# Editing an antibody Fv against UPF0102 protein DCW33_04365

The target was UPF0102 protein DCW33_04365 from Pseudomonadota.

Target sequence: MSQQQLVGQIGEWACVSYFVLVHHYHLIDKNYRCRAGEVDCIFSAQQTIIFTEVKTRTSGTYEHATASVDISKRKRILRTAEWFLQQYPFYGNRSTRFDVVVIMLNNLSIHWISDAFGDDTACHR

Starting heavy (HC) and light (LC) variable domains, each numbered sequentially: VH: QVQLKESGPGLVAPSQSLSITCTVSGLSVSKYAANWVRQPPGKGLEWLGMITKKGSAYYNSTLKSRLSISKDNSKSQIFLKMNSLQTIDDARYYCVRGPVGSSTLAYWGQGTLVTVSA VL: QAVVTQESALTTSPGETVTLTCRSSTGAVGNINEANWVQEKPDHLFTGLIGATSDRVPGVPARFSGSLIGDKAALTITGAQTEDEAIYFCALTSFRNLVFGGGTKLTVL

Predicted complex (target, then binder):
Amino acid sequence: MSQQQLVGQIGEWACVSYFVLVHHYHLIDKNYRCRAGEVDCIFSAQQTIIFTEVKTRTSGTYEHATASVDISKRKRILRTAEWFLQQYPFYGNRSTRFDVVVIMLNNLSIHWISDAFGDDTACHR
Amino acid sequence: QVQLKESGPGLVAPSQSLSITCTVSGLSVSKYAANWVRQPPGKGLEWLGMITKKGSAYYNSTLKSRLSISKDNSKSQIFLKMNSLQTIDDARYYCVRGPVGSSTLAYWGQGTLVTVSA
Amino acid sequence: QAVVTQESALTTSPGETVTLTCRSSTGAVGNINEANWVQEKPDHLFTGLIGATSDRVPGVPARFSGSLIGDKAALTITGAQTEDEAIYFCALTSFRNLVFGGGTKLTVL
């Protein structure tokens, strides 16, 4: 396992712990992959399914790090979410939300951007 | 308050088709998924399939070749069609839906009894 | 196809806490299986109690709760009442499918 892979795994588990323990979200799946792409974390919160991109940093400050996700990555995440809902159609009536979380391991901080993008945002920005 | 009412033929001849209509009052069917479930006499429940709020249908894999689920948003109706009925299809048939924003099995109709006989 | 297994019968008394379980033949039950709990009373009166494993249907009494316990979905009735005597079905979702358990007959004496 590379150092970079380990850093990513630590960041993802920090994200899961934060949302499950602090916000009482339910973890549906972690590192969901399908032919359309992948999503780092999938949570549910009562009436919402939340697809979360996790960015992990080991240096620098949050002010210098951008939480933005390029348009190509947004489209892959959106297609992956659509595929997930087709495979698990019982989630299909819930609202969907796409979050970005930046984990700063150097100072143990978590920066959460709720509703960071949507289908309209990805296609018409 | 959500109300669901199933309307079906009651008696069906062997090898014929079944059509059941679920009429939903109170809210538009375009906002909800709906399920069809049956209970044979003296037995447990069997899920037949569902239709999402967007109109995509999914079916119990063992029955898929015989089933069709559709809806008409303007009439607030959900339809079940089942082909090639036999006596093993004797059951009370239910439409079922969840609360707004949910696919859960929360709200049930009274069911309609279907009997397959000559 | 998955087999969903429930206790065939349980007996409790008014005021007692009882837990019904729901197991899958294909593995541990998780949040992705979105367990549903449904009550059947005479004559063919079905009421949804719990969806999405732990979400109480609006209007359902607070004594009904859903959870995951070990590898199973569970329905707990805290302070059972005589009107809770019924048959309880669980349903588990999986890949484009939903499977009911055989039902648990709860007797409240």

All structures and outcomes were computed rather than measured, with each edit's effect inferred from a predicted interface.

## Variant 1: LC I32V

LC I32V shortened a side chain that lay against target Ile28, Phe84 and Tyr88. Predicted binding dropped relative to the starting design, which was retained. The variant could not be placed reliably, but valine may have been too short to fill this hydrophobic patch.

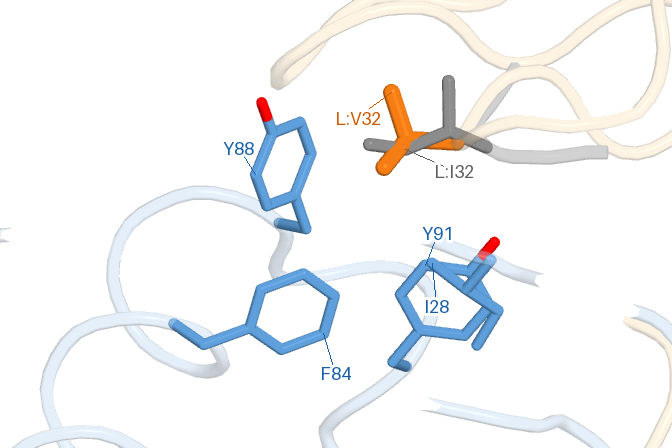
LC I32V is shown with the old side chain in gray, the new in orange, and target Ile28, Phe84, Tyr88 and Tyr91 in blue. These views use one predicted model apiece and draw its polar contacts as dashes; the text counts only contacts that most of the models share.

## Variant 2: HC T52V, LC R96F

HC Thr52 grazed target Asn93, while LC Arg96 hydrogen-bonded to the backbones of target Gln86 and Gln87 and rested against Gln87 and Pro89. With T52V and R96F, the binder was predicted to be far weaker than the start. No dependable complex emerged. Phenylalanine cannot donate arginine's side-chain hydrogen bonds, a plausible cause, although neither edit was isolated.

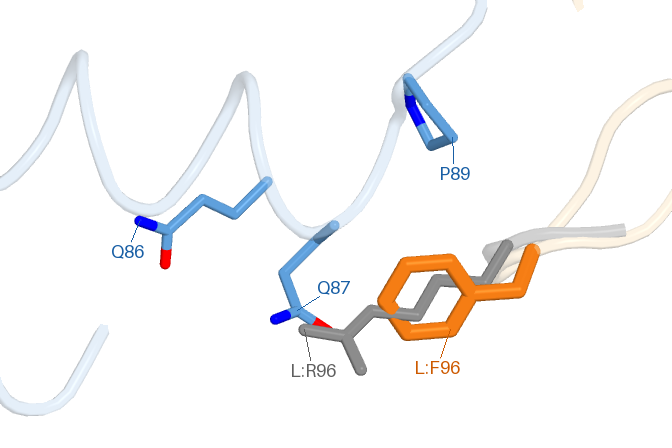
LC R96F is shown with target Gln86, Gln87 and Pro89.

## Variant 3: HC N35M

HC N35M replaced a CDR-H1 residue that scarcely reached target Phe90. For predicted binding, the edit was inconsequential, and it was not kept. Methionine met the ring more fully, but perhaps added little where several binder residues already converged.

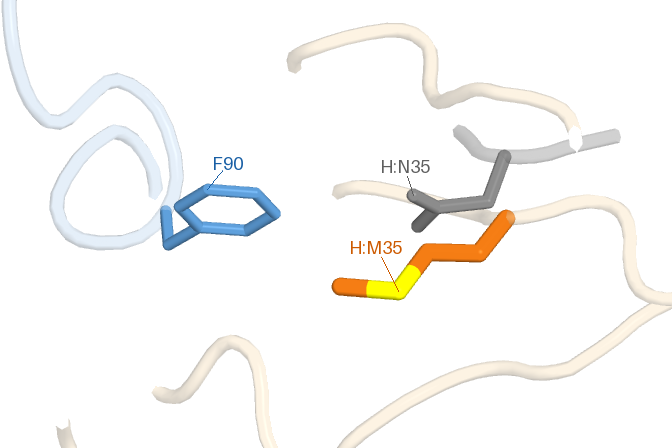
HC N35M is shown with target Phe90.

## Variant 4: LC F95R

LC F95R replaced a CDR-L3 ring that leaned on target Gln87. The modelled interaction gained strength, making this the best design so far. Arginine hydrogen-bonded to target Gln87 and lay against Tyr88, suggesting that a flexible polar chain suited the glutamine better than phenylalanine had.

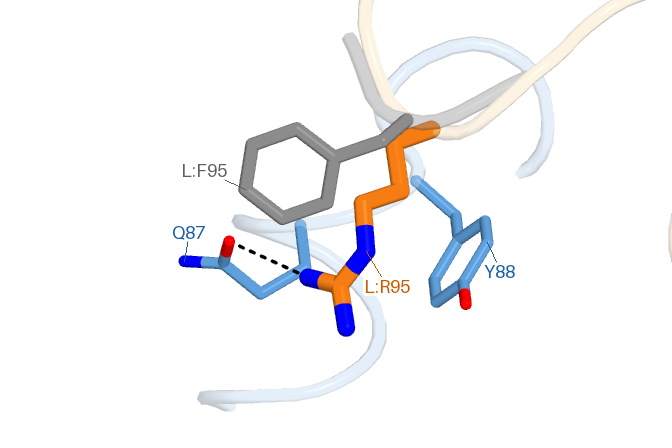
LC F95R is shown with target Gln87 and Tyr88.

## Variant 5: HC S103N, LC R96L

HC Ser103 hydrogen-bonded to target Asn93 and the Phe90 backbone, and LC Arg96 to the target Gln86 backbone. When S103N and R96L were tried, predicted binding dropped sharply, and both were discarded. The binding geometry was uncertain, but a second large loss involving LC Arg96 suggested that its hydrogen bond mattered.

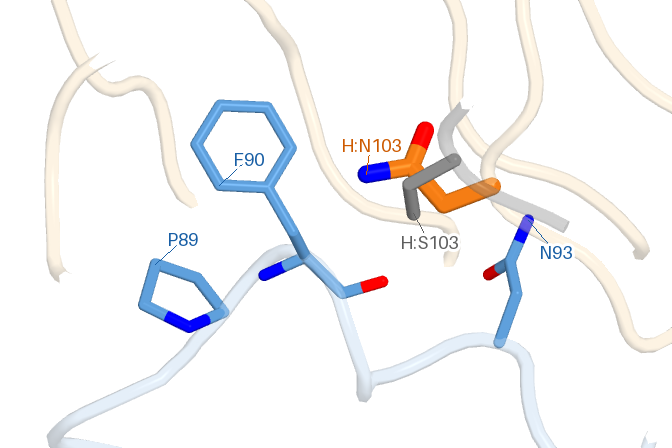
HC S103N is shown with target Pro89, Phe90 and Asn93.

## Variant 6: HC T52L

HC T52L changed a CDR-H2 residue that now brushed target Pro89. This binder was predicted to be comparable to the best design so far and was not adopted. Leucine contacted target Asn93, and LC Glu34 gained a hydrogen bond to target Tyr91. These additions brought no evident benefit, perhaps partly because leucine poorly complements a polar amide.

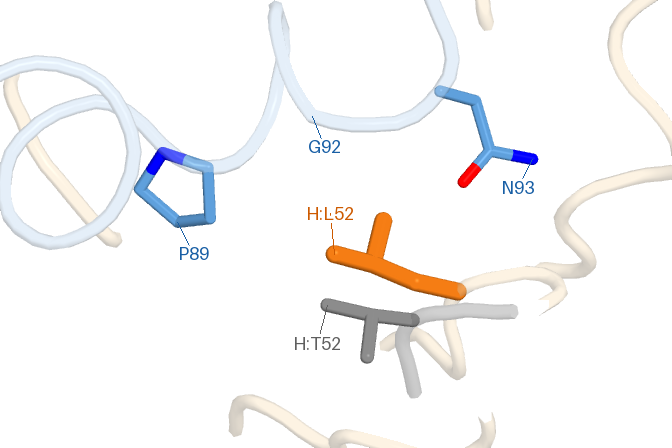
HC T52L is shown with target Pro89, Gly92 and Asn93.

## Variant 7: LC N31V, LC T93W

LC Asn31 lay along target strand residues His26 and Leu27, hydrogen-bonding to the latter's backbone, while LC Thr93 contacted target Phe90. For predicted binding, N31V with T93W was very harmful, and the pair was dropped. No reliable arrangement was found. Valine may have fitted the strand poorly, or tryptophan may have crowded Phe90.

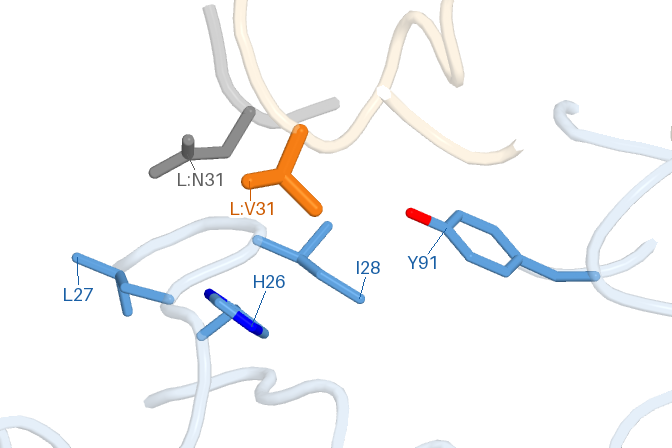
LC N31V is shown with target His26, Leu27, Ile28 and Tyr91.

## Variant 8: HC S103N, LC E34T

HC S103N again replaced the serine bonded to target Phe90 and Asn93. LC E34T removed a glutamate that touched target Tyr91 and formed a salt bridge with Arg94. The modelled interaction roughly kept its strength, and the best design so far stood.

Asparagine contacted target Phe90 and Asn93, and threonine stayed against Tyr91. LC Asp55 took over the salt bridge and LC Ile32 reached target Asp29, possibly compensating. This tolerance of S103N further implicated R96L in variant 5.

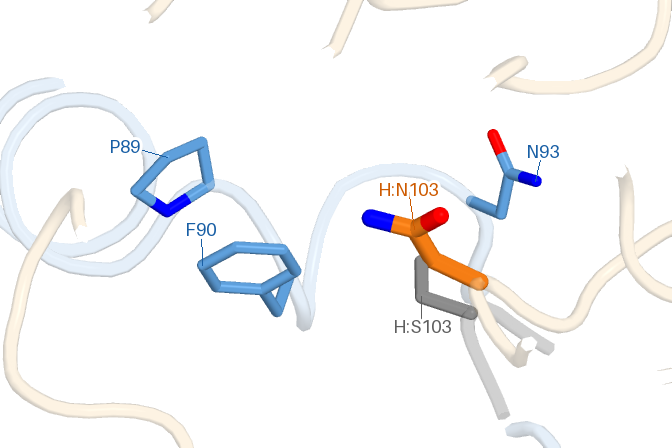
HC S103N is shown with target Pro89, Phe90 and Asn93.

## Variant 9: HC K54Y

HC K54Y replaced a CDR-H2 lysine with no persistent target contact. Predicted binding dropped, so lysine stayed. Tyrosine also found no lasting partner, although LC Glu34 gained a hydrogen bond to target Tyr91. The contacts did not explain the loss.

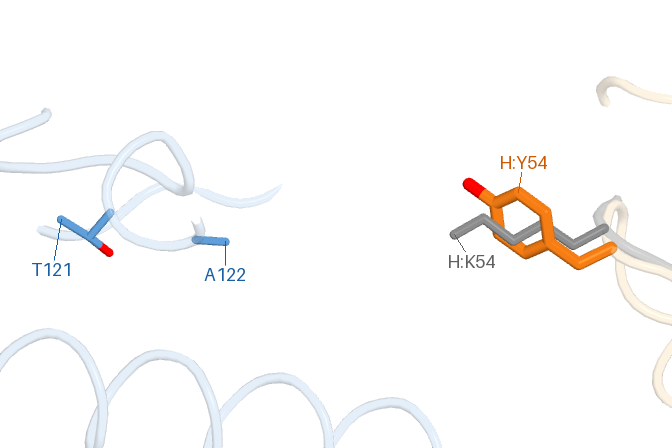
HC K54Y is shown with target Thr121 and Ala122.

## Variant 10: LC N31I, LC L98I

LC N31I altered the residue beside target His26 and Leu27, and LC L98I reshaped a contact with target Phe90. The binder was predicted to be far weaker than the best design so far and was set aside. Its placement was unresolved. As in variant 7, a β-branched residue at LC 31 accompanied a change beside Phe90, so either could have been responsible.

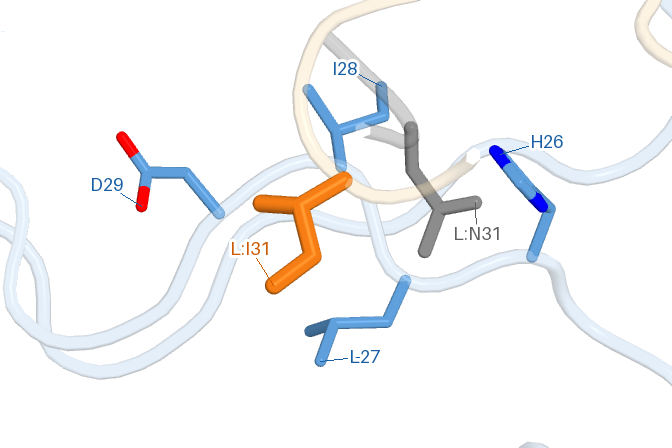
LC N31I is shown with target His26, Leu27, Ile28 and Asp29.

## Variant 11: LC N31W, LC R95G

LC N31W removed the amide bonded to the target Leu27 backbone, and LC R95G removed the side chain engaging target Gln87 and Tyr88. The modelled interaction gained greatly in strength, and both edits were carried forward.

Tryptophan lay against target His26 and Leu27, while its backbone hydrogen-bonded to Tyr91. Glycine only skimmed target Gln87 through Phe90. The broad indole may have covered the strand better, and glycine may have relaxed CDR-L3, but their contributions were not separated.

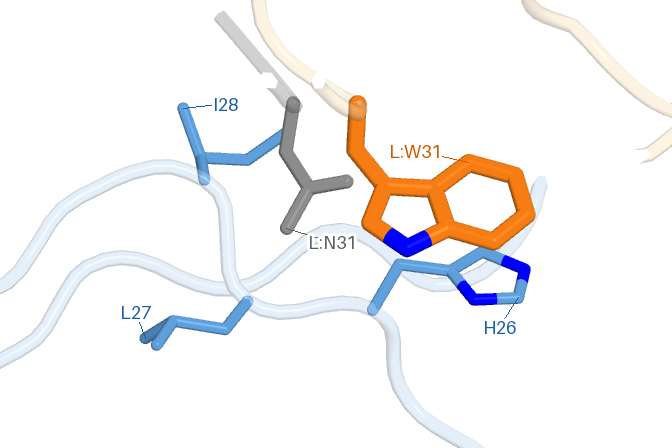
LC N31W is shown with target His26, Leu27 and Ile28.

## Variant 12: LC W31G, LC S94R

LC W31G removed the indole beside target His26 and Leu27, while LC S94R replaced a serine lacking stable target contacts. Predicted binding dropped, and neither edit was kept. Glycine retained only the backbone bond to target Tyr91, and arginine made no lasting contact. Lost indole packing probably outweighed new contacts made by LC Ile32 and Glu34, though arginine may also have been costly.

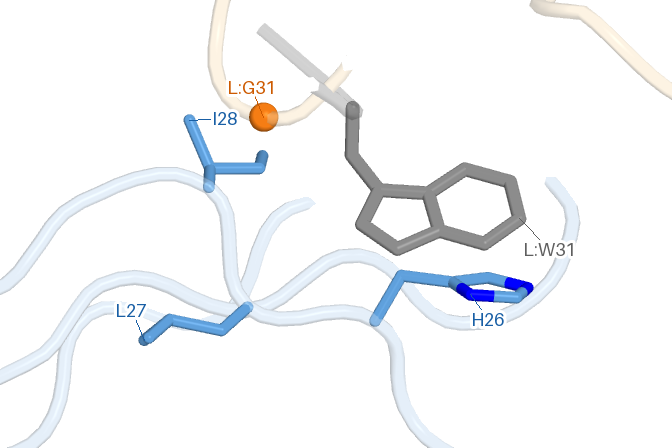
LC W31G is shown with target His26, Leu27 and Ile28.

## Variant 13: HC K53H, LC E34Q

HC Lys53 only grazed target Asn93, while LC Glu34 contacted target Tyr91 and paired with Arg94. With K53H and E34Q, the binder was predicted to be stronger and became the best design so far.

Histidine settled against target Asn93, and glutamine against Phe90 and Tyr91, without the salt bridge. HC Thr104 reached target Phe90 as HC Ser103 lost its contacts. Improved packing may have outweighed the lost polar bonds, though neither edit could be credited alone.

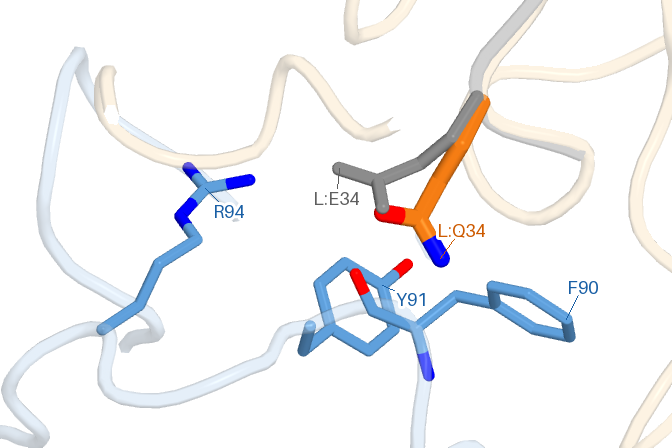
LC E34Q is shown with target Phe90, Tyr91 and Arg94.

## Variant 14: LC W31E, LC Q34T

LC W31E replaced the ring covering target His26 and Leu27, and LC Q34T shortened the residue touching target Phe90 and Tyr91. For predicted binding, the pair was very harmful and was rejected. No trustworthy complex was obtained. Because threonine at LC 34 had been tolerated in variant 8, albeit in another background, exchanging the indole for a charge seemed the likelier cause.

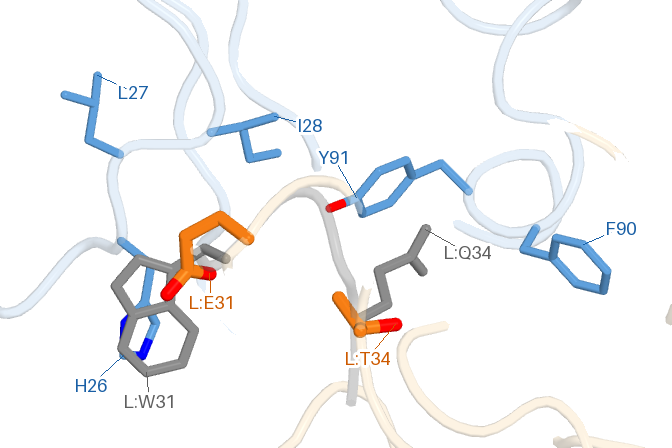
LC W31E and Q34T are shown with target His26, Leu27, Ile28, Phe90 and Tyr91.

## Final design and target preferences

Variant 13 was the best overall, with a confidently modelled interface and far stronger predicted binding than the start. Its net edits were HC K53H and LC N31W, E34Q and F95G.

Final sequence: VH: QVQLKESGPGLVAPSQSLSITCTVSGLSVSKYAANWVRQPPGKGLEWLGMITHKGSAYYNSTLKSRLSISKDNSKSQIFLKMNSLQTIDDARYYCVRGPVGSSTLAYWGQGTLVTVSA VL: QAVVTQESALTTSPGETVTLTCRSSTGAVGWINQANWVQEKPDHLFTGLIGATSDRVPGVPARFSGSLIGDKAALTITGAQTEDEAIYFCALTSGRNLVFGGGTKLTVL

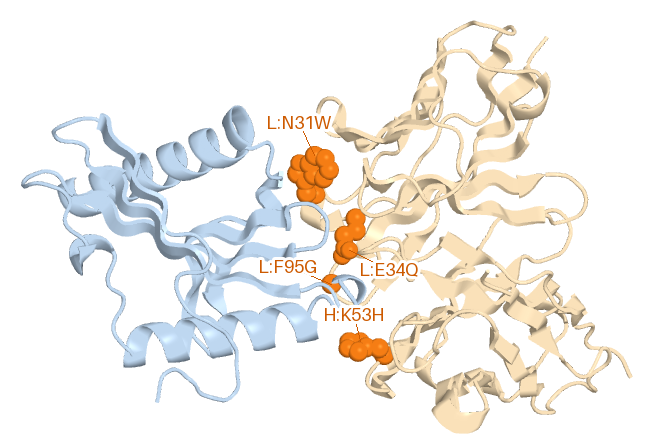
The final complex is shown with the target in pale blue, the binder in pale orange, and side chains differing from the start as orange spheres.

The predictions favored surrounding target Phe90 with hydrophobic and neutral side chains: HC Trp47, Met50 and Thr104, and LC Gln34, Thr93 and Leu98. Around this center, they favored tryptophan at LC 31 against target His26 and Leu27, isoleucine at LC 32 against target Ile28 and Tyr88, and arginine at LC 96 bonding to the target Gln86 backbone. The rings of HC Tyr58 and His53 met target Pro89 and Asn93, respectively, and LC 95 needed no side chain alongside LC Trp31.

The predictions disfavored valine at LC 32 and tyrosine at HC 54. On the less certain evidence of paired edits, they also disfavored hydrophobic replacements for LC Arg96, added bulk at LC 93, β-branching at LC 98, and glycine, glutamate or β-branched residues at LC 31.